# Reshaping a minibinder against a Hymenobacter SMI1/KNR4 family protein

The target, an SMI1/KNR4 family protein from Hymenobacter, possibly a single domain of it: MAIPPEVAVFIERGIEVGKMCLPDHYPTPDNFAEFQAGYRYNAVTGEVLIGEQAGDFQPSWYVVAANYFDDPFYVDFLEQEAGFPVYFSFHGAGTWTPLRVAATLLDFTILLTALAETADDAAASVRLLRSIPDVENEFWQEVIEEYETSEPE

The starting design, an 83-residue minibinder: PSKEELVAELERLLSYIKKAPNYKFAKALMLEAAPYVKEAGFEKVEAMIEDYSKNEDKMTVKEKRDFFYAFIYELDKSIKRLQ

Predicted starting complex, target first:
């Protein structure tokens, strides 16, 4: 499978901020298909999991990063002209509900870079997060909570 | 089982728990891990398994998510300390 250039750039940057809710690990171009285990197909049995019904992981969705808990950050390969809006889902509820976390992969890269630069300053990081368009969704509220309860290094 | 075998099995089960498609599957994997958790002496993790088993019927989806986040962290931390 061909990996879109924007996705290849994002995974090559592989930004790790150091918060458990934020991207913790990334695929490589060589293991991209294997990285989809647990989302597009069952990690244990290999059974295909994608479907076209609401709540299914959709056929055009591909995971581009995961947090410490293996919750996925993913894009819709059909949305390249939009710059690949970035979605997140909490896994385990039995359905995949997309939460938009960034308007594009580039915006997400810029945000993660800024958060990596403020990694030791929780107050600065929270101020930055409160200014983003998607801050009210459950994902970003969990991230803010993690900053507010973390011990300084 | 040797320490290395305990670590390997617990790490395998932890990886599957992190990828479980729903909380029913996550619980089943957690219960499969319970004898290894006991053998390893991870008392806090063992208590968490018991507490979830008693209370899951009263838990919301968010409470279950919060539980499994905590469980994953504590089990991972405990495995690393064994090494």
């Amino acid at each position: 499978m061909a990996i879109p250039p924007e996705v290849a750039v994002f995974i090559e940057r592989g930004i790790e901020v150091g918060k458990m809710c934020l991207p913790d690990h990334y695929p490589t171009p060589d293991n991209f298909a294997e990285f989809q285990a647990g989302y597009r197909y069952n990690a244990v049995t290999g059974e295909v999991l994608i479907g076209e019904q609401a709540g299914d992981f959709q056929p055009s969705w591909y995971v581009v990063a995961a947090n410490y808990f293996d919750d996925p950050f993913y894009v819709d390969f059909l949305e390249q002209e939009a710059g690949f809006p970035v979605y997140f889902s909490f896994h385990g509820a039995g359905t995949w509900t997309p939460l938009r976390v960034a308007a594009t992969l580039l915006d997400f890269t810029i945000l993660l870079t800024a958060l990596a630069e403020t990694a030791d300053d929780a107050a600065a990081s929270v101020r930055l997060l409160r200014s983003i368009p998607d801050v009210e969704n459950e994902f970003w509220q969990e991230v803010i909570e993690e900053y507010e309860t973390s011990e300084p290094e | 089982p040797s320490k290395e075998e305990l670590v390997a099995e617990l790490e395998r089960l932890l990886s599957y728990i992190k990828k479980a498609p729903n909380y029913k599957f996550a619980k089943a994997l957690m219960l499969e891990a319970a004898p290894y958790v006991k053998e390893a002496g991870f008392e806090k993790v063992e208590a968490m398994i018991e507490d979830y088993s008693k209370n899951e019927d009263k838990m919301t989806v968010k409470e279950k998510r919060d539980f499994f986040y905590a469980f994953i962290y504590e089990l991972d931390k405990s495995i690393k300390r064994l090494q």

The target site is built largely from loops. One stretch runs from Ala37 to Val44, another sets aromatic Tyr68 and Phe69 beside acidic Asp70 and Asp71, and a third extends from Phe90 to Gly94. A helix adds Glu138 and Glu142. The binder meets this surface with the end of helix 1, the start of helix 2 and one face of helix 4.

All structures and binding outcomes here are computer predictions, not laboratory measurements. Each candidate is built on the best design so far and compared with it.

## Ala26→Lys

This substitution in binder helix 2 is predicted to boost binding. Alanine makes no lasting contact with the target, while the longer lysine just reaches the target's His91 and Gly92. So light a touch explains little, though added positive charge may suit an acidic site. Lys26 is carried forward.

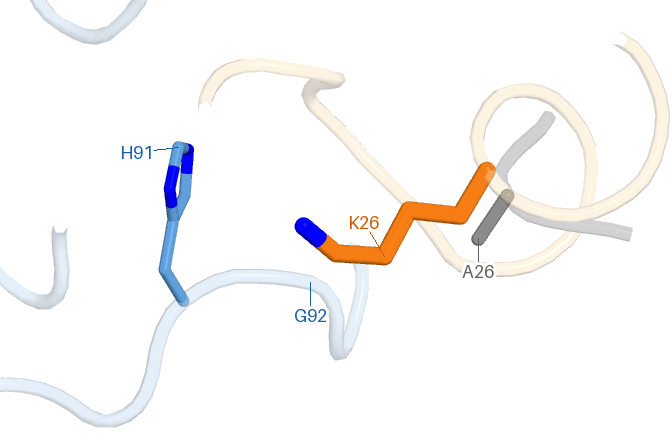
Ala26→Lys near His91 and Gly92, with the old side chain in gray, the new one in orange and target residues in blue. Only one of the repeated predictions is pictured each time, with dashes for its possible hydrogen bonds; the text follows the consensus of the predictions, so the two can differ.

## Lys18→Leu

Predicted affinity decreases sharply with leucine at this helix 1 position. The binder's lysine lies against the target's Phe69 and Asp70 and hydrogen-bonds to the backbone of Tyr68. Leucine keeps the packing and a backbone hydrogen bond to target His91, but has no amine to offer Tyr68. Greasy bulk alone is apparently not enough.

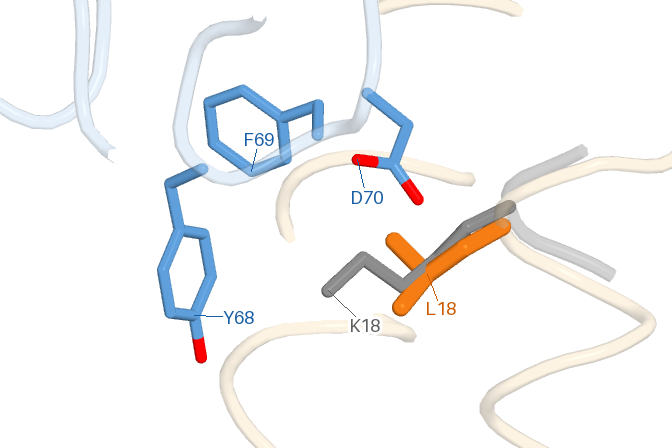
Lys18→Leu beside the target's Tyr68, Phe69 and Asp70.

## Lys18→Arg + Ala20→Asn

Together these bring a large predicted loss. Arg18 preserves the positive charge and the hydrogen bond to target Tyr68, yet loses contact with Phe69. In the binder's adjoining loop, Asn20 makes a backbone hydrogen bond to target His91, which alanine only grazes. Arginine's broad tip may fit less well than lysine's, but either substitution could be responsible.

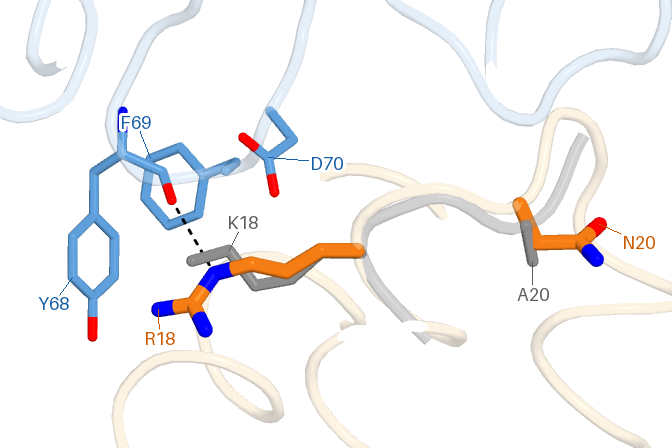
Lys18→Arg + Ala20→Asn, with the target's Tyr68, Phe69 and Asp70.

## Lys26→Arg + Tyr69→Leu

This candidate is predicted to bind more weakly. Arg26 skims the target's His91 and Gly92 much as lysine does. On binder helix 4, Leu69 still meets target Phe69 but gives up tyrosine's packing and hydrogen bond with Asp71. The binder's Arg65 gains a salt bridge to Asp71 and drops one to Glu138, while its Lys62 releases Glu142. The missing hydroxyl is a plausible cause, although it is not tested alone.

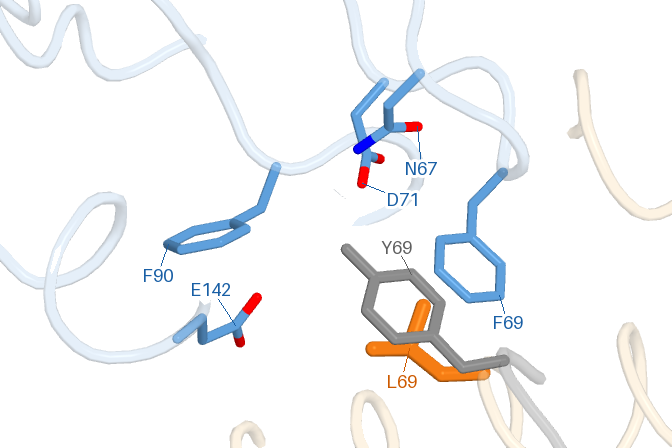
Tyr69→Leu among the target's Phe69, Asp71, Phe90 and Glu142.

## Tyr23→Phe + Tyr73→Ile

Predicted binding is about the same. In helix 2, Phe23 retains the backbone-to-backbone hydrogen bond with target Gly92 and still rests against Gly92 and Ala93, suggesting that the hydroxyl is dispensable. In helix 4, Ile73 stays on target Met20 and trades Tyr68 for Phe69, as the binder's Ile72 picks up Tyr68. Neither substitution is kept.

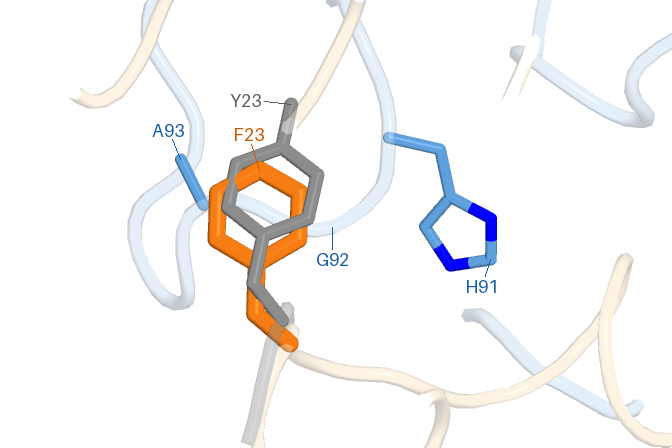
Tyr23→Phe next to the target's His91, Gly92 and Ala93.

## Lys19→Ala + Asn22→His

The modelled interface deteriorates with this pair. Lys19, in binder helix 1, hydrogen-bonds to the target's Ala37 backbone and Tyr39 while lying along Gly38, Ala43 and Asp70. Alanine is too short for this and only brushes Asp70 and His91. In the binder's loop, His22 settles against target Gly94, which asparagine hardly reaches. Losing lysine's network is the likelier explanation, though His22 may contribute.

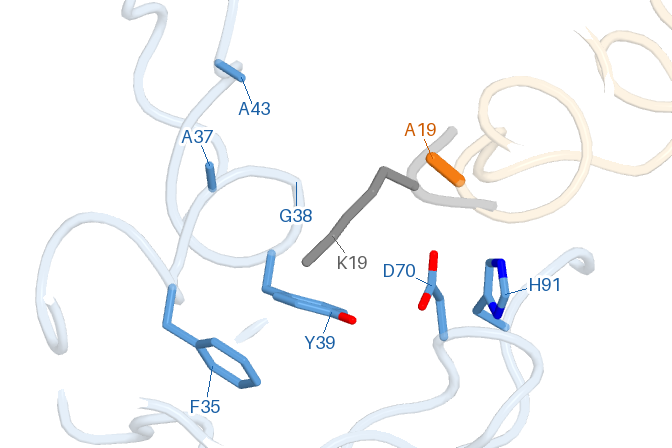
Lys19→Ala, with the target's Ala37, Gly38, Tyr39, Ala43 and Asp70.

## Lys18→Glu

Reversing this charge is predicted to diminish binding severely. Glutamate loses both lysine's hydrogen bond to the target's Tyr68 backbone and its contact with Phe69, and it puts a negative charge next to Asp70. Repulsion probably adds to the damage, but since neutral leucine also fares badly, the lost lysine interactions seem to matter in themselves.

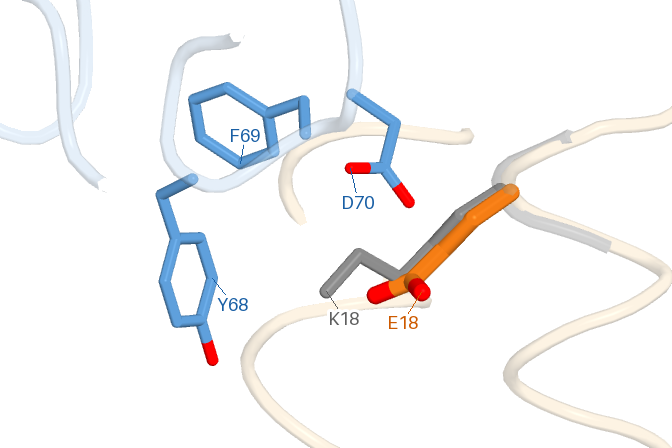
Lys18→Glu facing the target's Tyr68, Phe69 and Asp70.

## Ala20→Thr + Tyr73→Trp

Here predicted affinity decreases. Trp73 covers the same target residues as tyrosine, Met20 and Tyr68. Thr20, like alanine, makes only glancing contact, and the binder's neighboring Pro21 gains backbone contacts with target Gly92 and Gly94. The contacts do not explain the loss or point to either substitution.

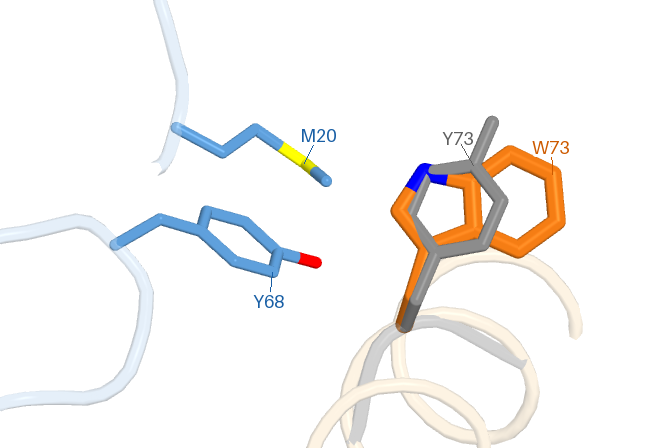
Tyr73→Trp against the target's Met20 and Tyr68.

## Lys19→Leu + Ala20→Ile

The result is a predicted loss. Leu19 lies against the target's Gly38, Tyr39 and Asp70 and makes a backbone hydrogen bond to His91, but cannot reproduce lysine's hydrogen bonds to Ala37 and Tyr39. Ile20, like the alanine it replaces, remains marginal to the interface. As with Ala19, the missing amine is a reasonable suspect, though a second substitution again clouds the reading.

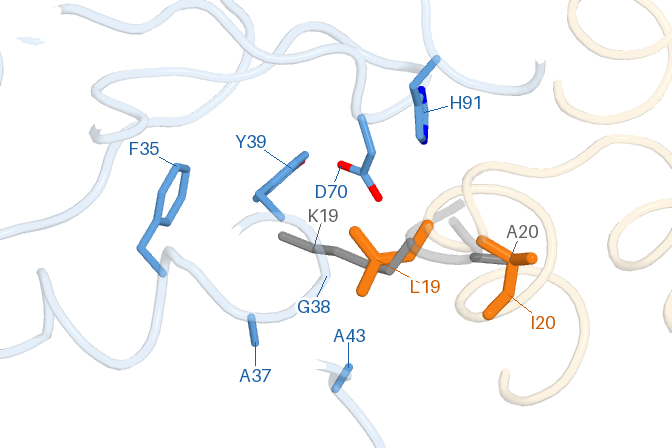
Lys19→Leu + Ala20→Ile near the target's Ala37, Gly38, Tyr39, Asp70 and His91.

## Arg65→Pro

With proline in helix 4, the modelled interface deteriorates badly. The binder's arginine leans on target Phe90 and forms salt bridges with Glu138 and Glu142, whereas proline keeps no stable contact. Proline also lacks the backbone NH that a helix uses for hydrogen bonding, so local distortion may compound the loss.

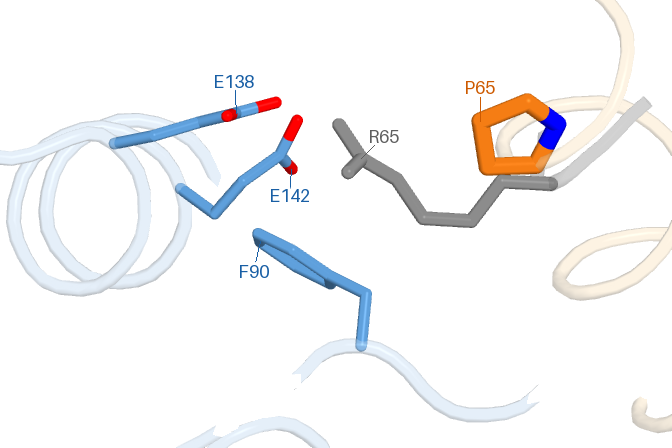
Arg65→Pro opposite the target's Phe90, Glu138 and Glu142.

## Tyr73→Ile

On its own, this substitution leaves predicted affinity essentially unchanged. Isoleucine again holds target Met20 and exchanges Tyr68 for Phe69. The binder's Ile72 gains contact with Tyr68 while its Asp76 loses some. This hydrophobic patch seems able to share out its contacts in more than one way. Tyr73 stays.

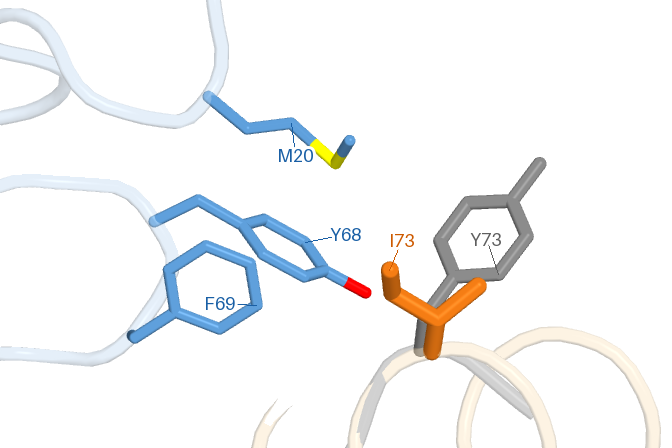
Tyr73→Ile beside the target's Met20, Tyr68 and Phe69.

## Tyr69→Arg

This candidate is predicted to bind about as well as the best design so far. Arginine keeps tyrosine's contact with target Phe69, adds Phe90, and replaces the hydrogen bond to Asp71 with salt bridges to Asp71 and Glu142. The binder's Lys62 loses Glu142, perhaps offsetting the gain. Unlike leucine, both tyrosine and arginine pair a packing surface with a polar tip for Asp71, which may be what the position needs. Tyr69 is retained.

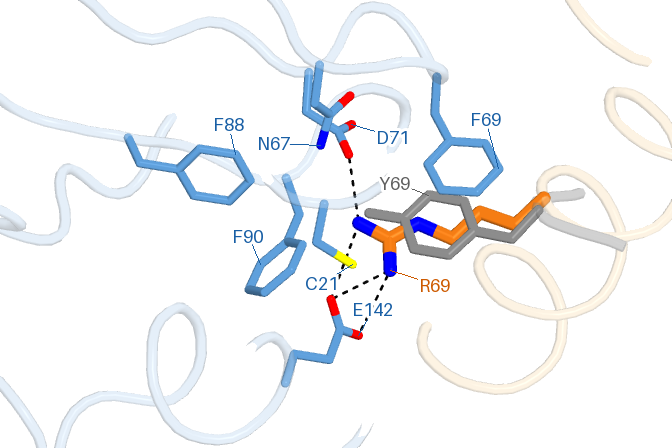
Tyr69→Arg surrounded by the target's Phe69, Asp71, Phe90 and Glu142.

## Asn22→Asp + Asp66→Tyr

Predicted affinity increases with these substitutions. Asp66, on binder helix 4, sits close to the like-charged target Glu142; tyrosine instead lies against that glutamate and hydrogen-bonds to it. Asp22 only grazes target Gly92 and Gly94, as asparagine does. Elsewhere, the binder's Phe25 gains contact with Val44, and its Lys62 switches from Glu142 to Glu138.

Turning repulsion into a hydrogen bond is an appealing explanation, but neither substitution is tested separately. Both join Lys26 in the best design so far.

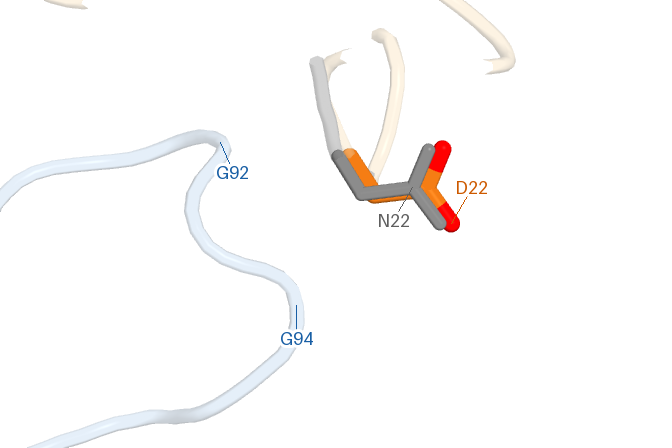
Asn22→Asp near the target's Gly92 and Gly94.

## Phe25→Trp

Enlarging this helix 2 ring makes no real difference to predicted binding. Phenylalanine touches the target's Asn42 and Val44, while tryptophan touches Val44 and Thr45. One neighbor is swapped for another, and the extra bulk appears to earn nothing. Phe25 remains.

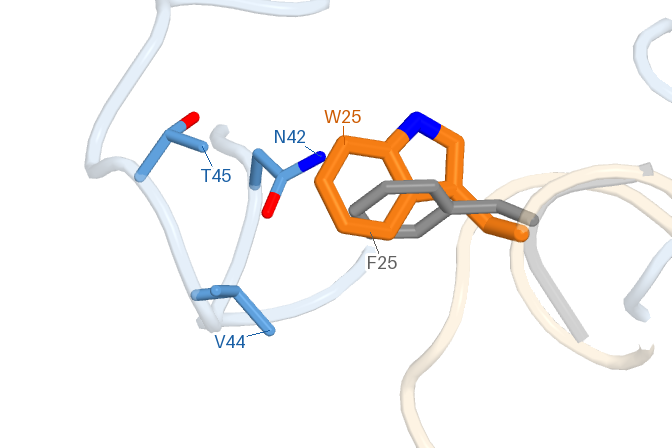
Phe25→Trp alongside the target's Asn42, Val44 and Thr45.

## Tyr73→Met

Predicted affinity holds roughly level. Like isoleucine, methionine contacts the target's Met20 and Phe69 in place of Met20 and Tyr68, and the binder's Ile72 takes up Tyr68. An aromatic ring seems optional here, but methionine offers no advantage and is not adopted.

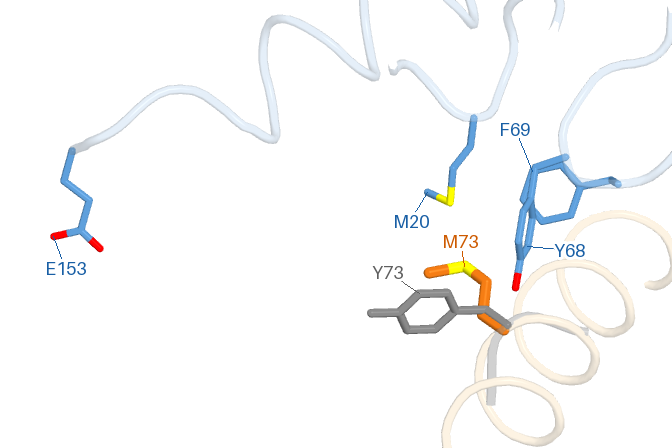
Tyr73→Met with the target's Met20, Tyr68 and Phe69.

## Lys18→Arg + Arg65→Glu

This combination is predicted to diminish binding. Arg18 once more keeps the hydrogen bond to target Tyr68 and loses Phe69. Glu65 still touches target Phe90, but forfeits arginine's salt bridges and brings a like charge near Glu142, which the binder's Lys62 now engages. Both substitutions remove contacts, so the loss cannot be assigned to just one.

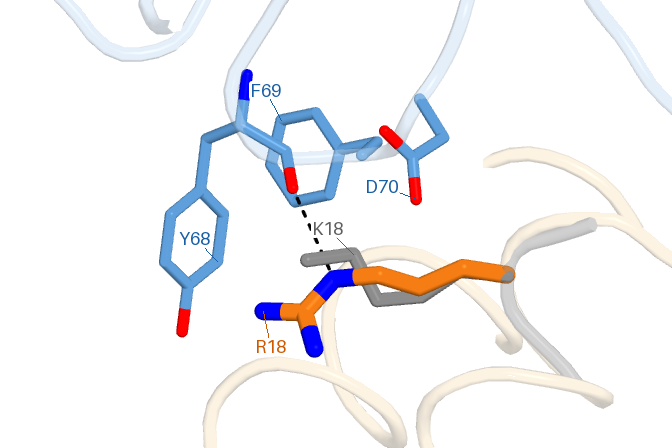
Lys18→Arg near the target's Tyr68, Phe69 and Asp70.

## Lys19→Trp + Asp76→Val

A steep predicted loss follows. Trp19 meets the target's Ala43 and hydrogen-bonds to Asp70, but abandons lysine's bonds to Ala37 and Tyr39. On helix 4, Val76 cannot make aspartate's hydrogen bond to target Tyr68 and scarcely reaches it. The binder's Phe25, Tyr69 and Tyr73 also shed contacts. Removing polar anchors from separate helices may loosen the whole fit, though their shares are unknown.

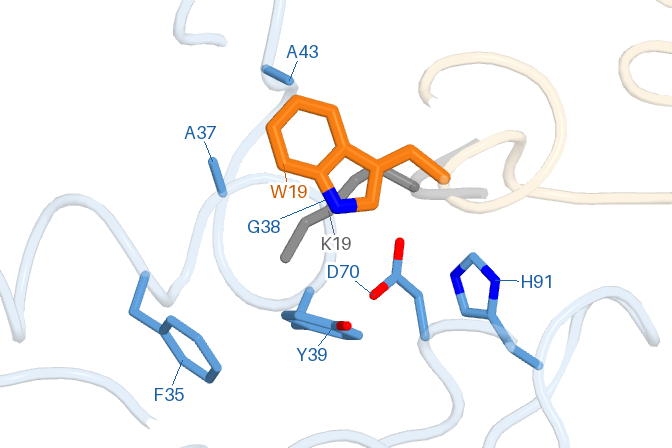
Lys19→Trp among the target's Ala37, Tyr39, Ala43 and Asp70.

## Arg65→Tyr

The design is predicted to bind more weakly with tyrosine here. The ring keeps contact with target Phe90 and the hydroxyl finds Asp71, but the salt bridges to Glu138 and Glu142 disappear. Proline and glutamate lose them too, which suggests that positive charge is central to this position.

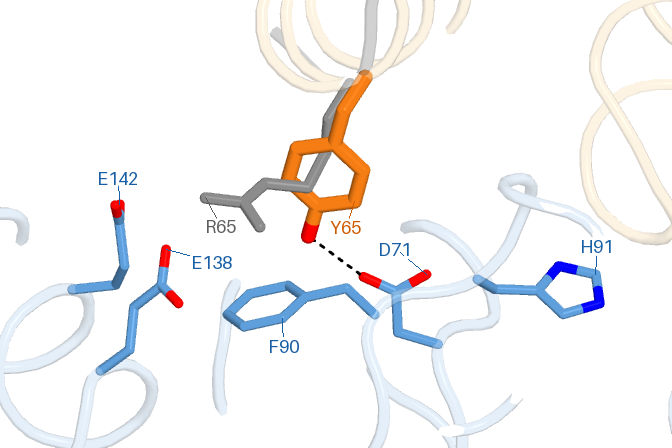
Arg65→Tyr amid the target's Asp71, Phe90, Glu138 and Glu142.

## The resulting design

The best design overall carries Asn22→Asp + Ala26→Lys + Asp66→Tyr. It is predicted to bind more tightly than the starting design, and its interface is modelled with confidence.

Its sequence: PSKEELVAELERLLSYIKKAPDYKFKKALMLEAAPYVKEAGFEKVEAMIEDYSKNEDKMTVKEKRYFFYAFIYELDKSIKRLQ

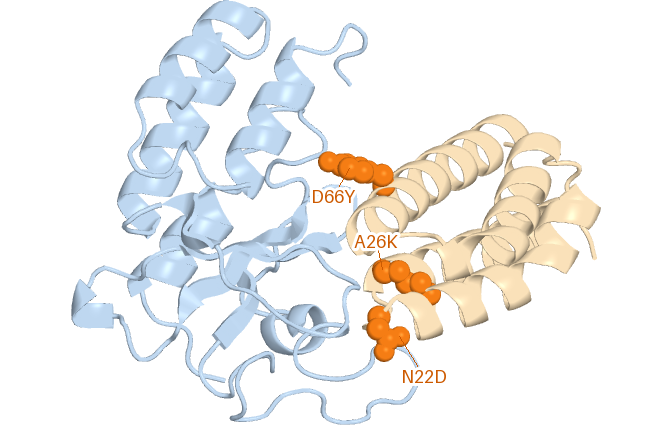
The whole final complex, with the target in pale blue, the binder in pale orange and side chains that differ from the start as orange spheres.

## What this target wants from a binder

The predictions favor positive side chains that also fit closely. Binder Lys18 has strong support: of the residues tried there, only lysine both hydrogen-bonds to the target's Tyr68 backbone and contacts Phe69. Binder Arg65 suits Phe90 and the acidic Glu138 and Glu142. Binder Lys19, which reaches Ala37 and Tyr39, also looks worth keeping, although it is only ever replaced alongside another substitution.

Along helix 4, the models favor a polar tip for target Asp71 at position 69, from tyrosine or arginine. Tyr66 fits against target Glu142, with its predicted gain shared with Asp22, and Asp76 supplies a hydrogen bond to target Tyr68. In helix 2, Lys26 is preferred to alanine despite minimal contact.

The hydrophobic positions allow more freedom. Tyrosine or phenylalanine serves at binder position 23, phenylalanine or tryptophan at 25, and tyrosine, isoleucine or methionine at 73. The predictions argue against acidic residues facing the target's Asp70 or Glu142, proline at position 65, and trading a hydrogen-bonding anchor for hydrophobic bulk.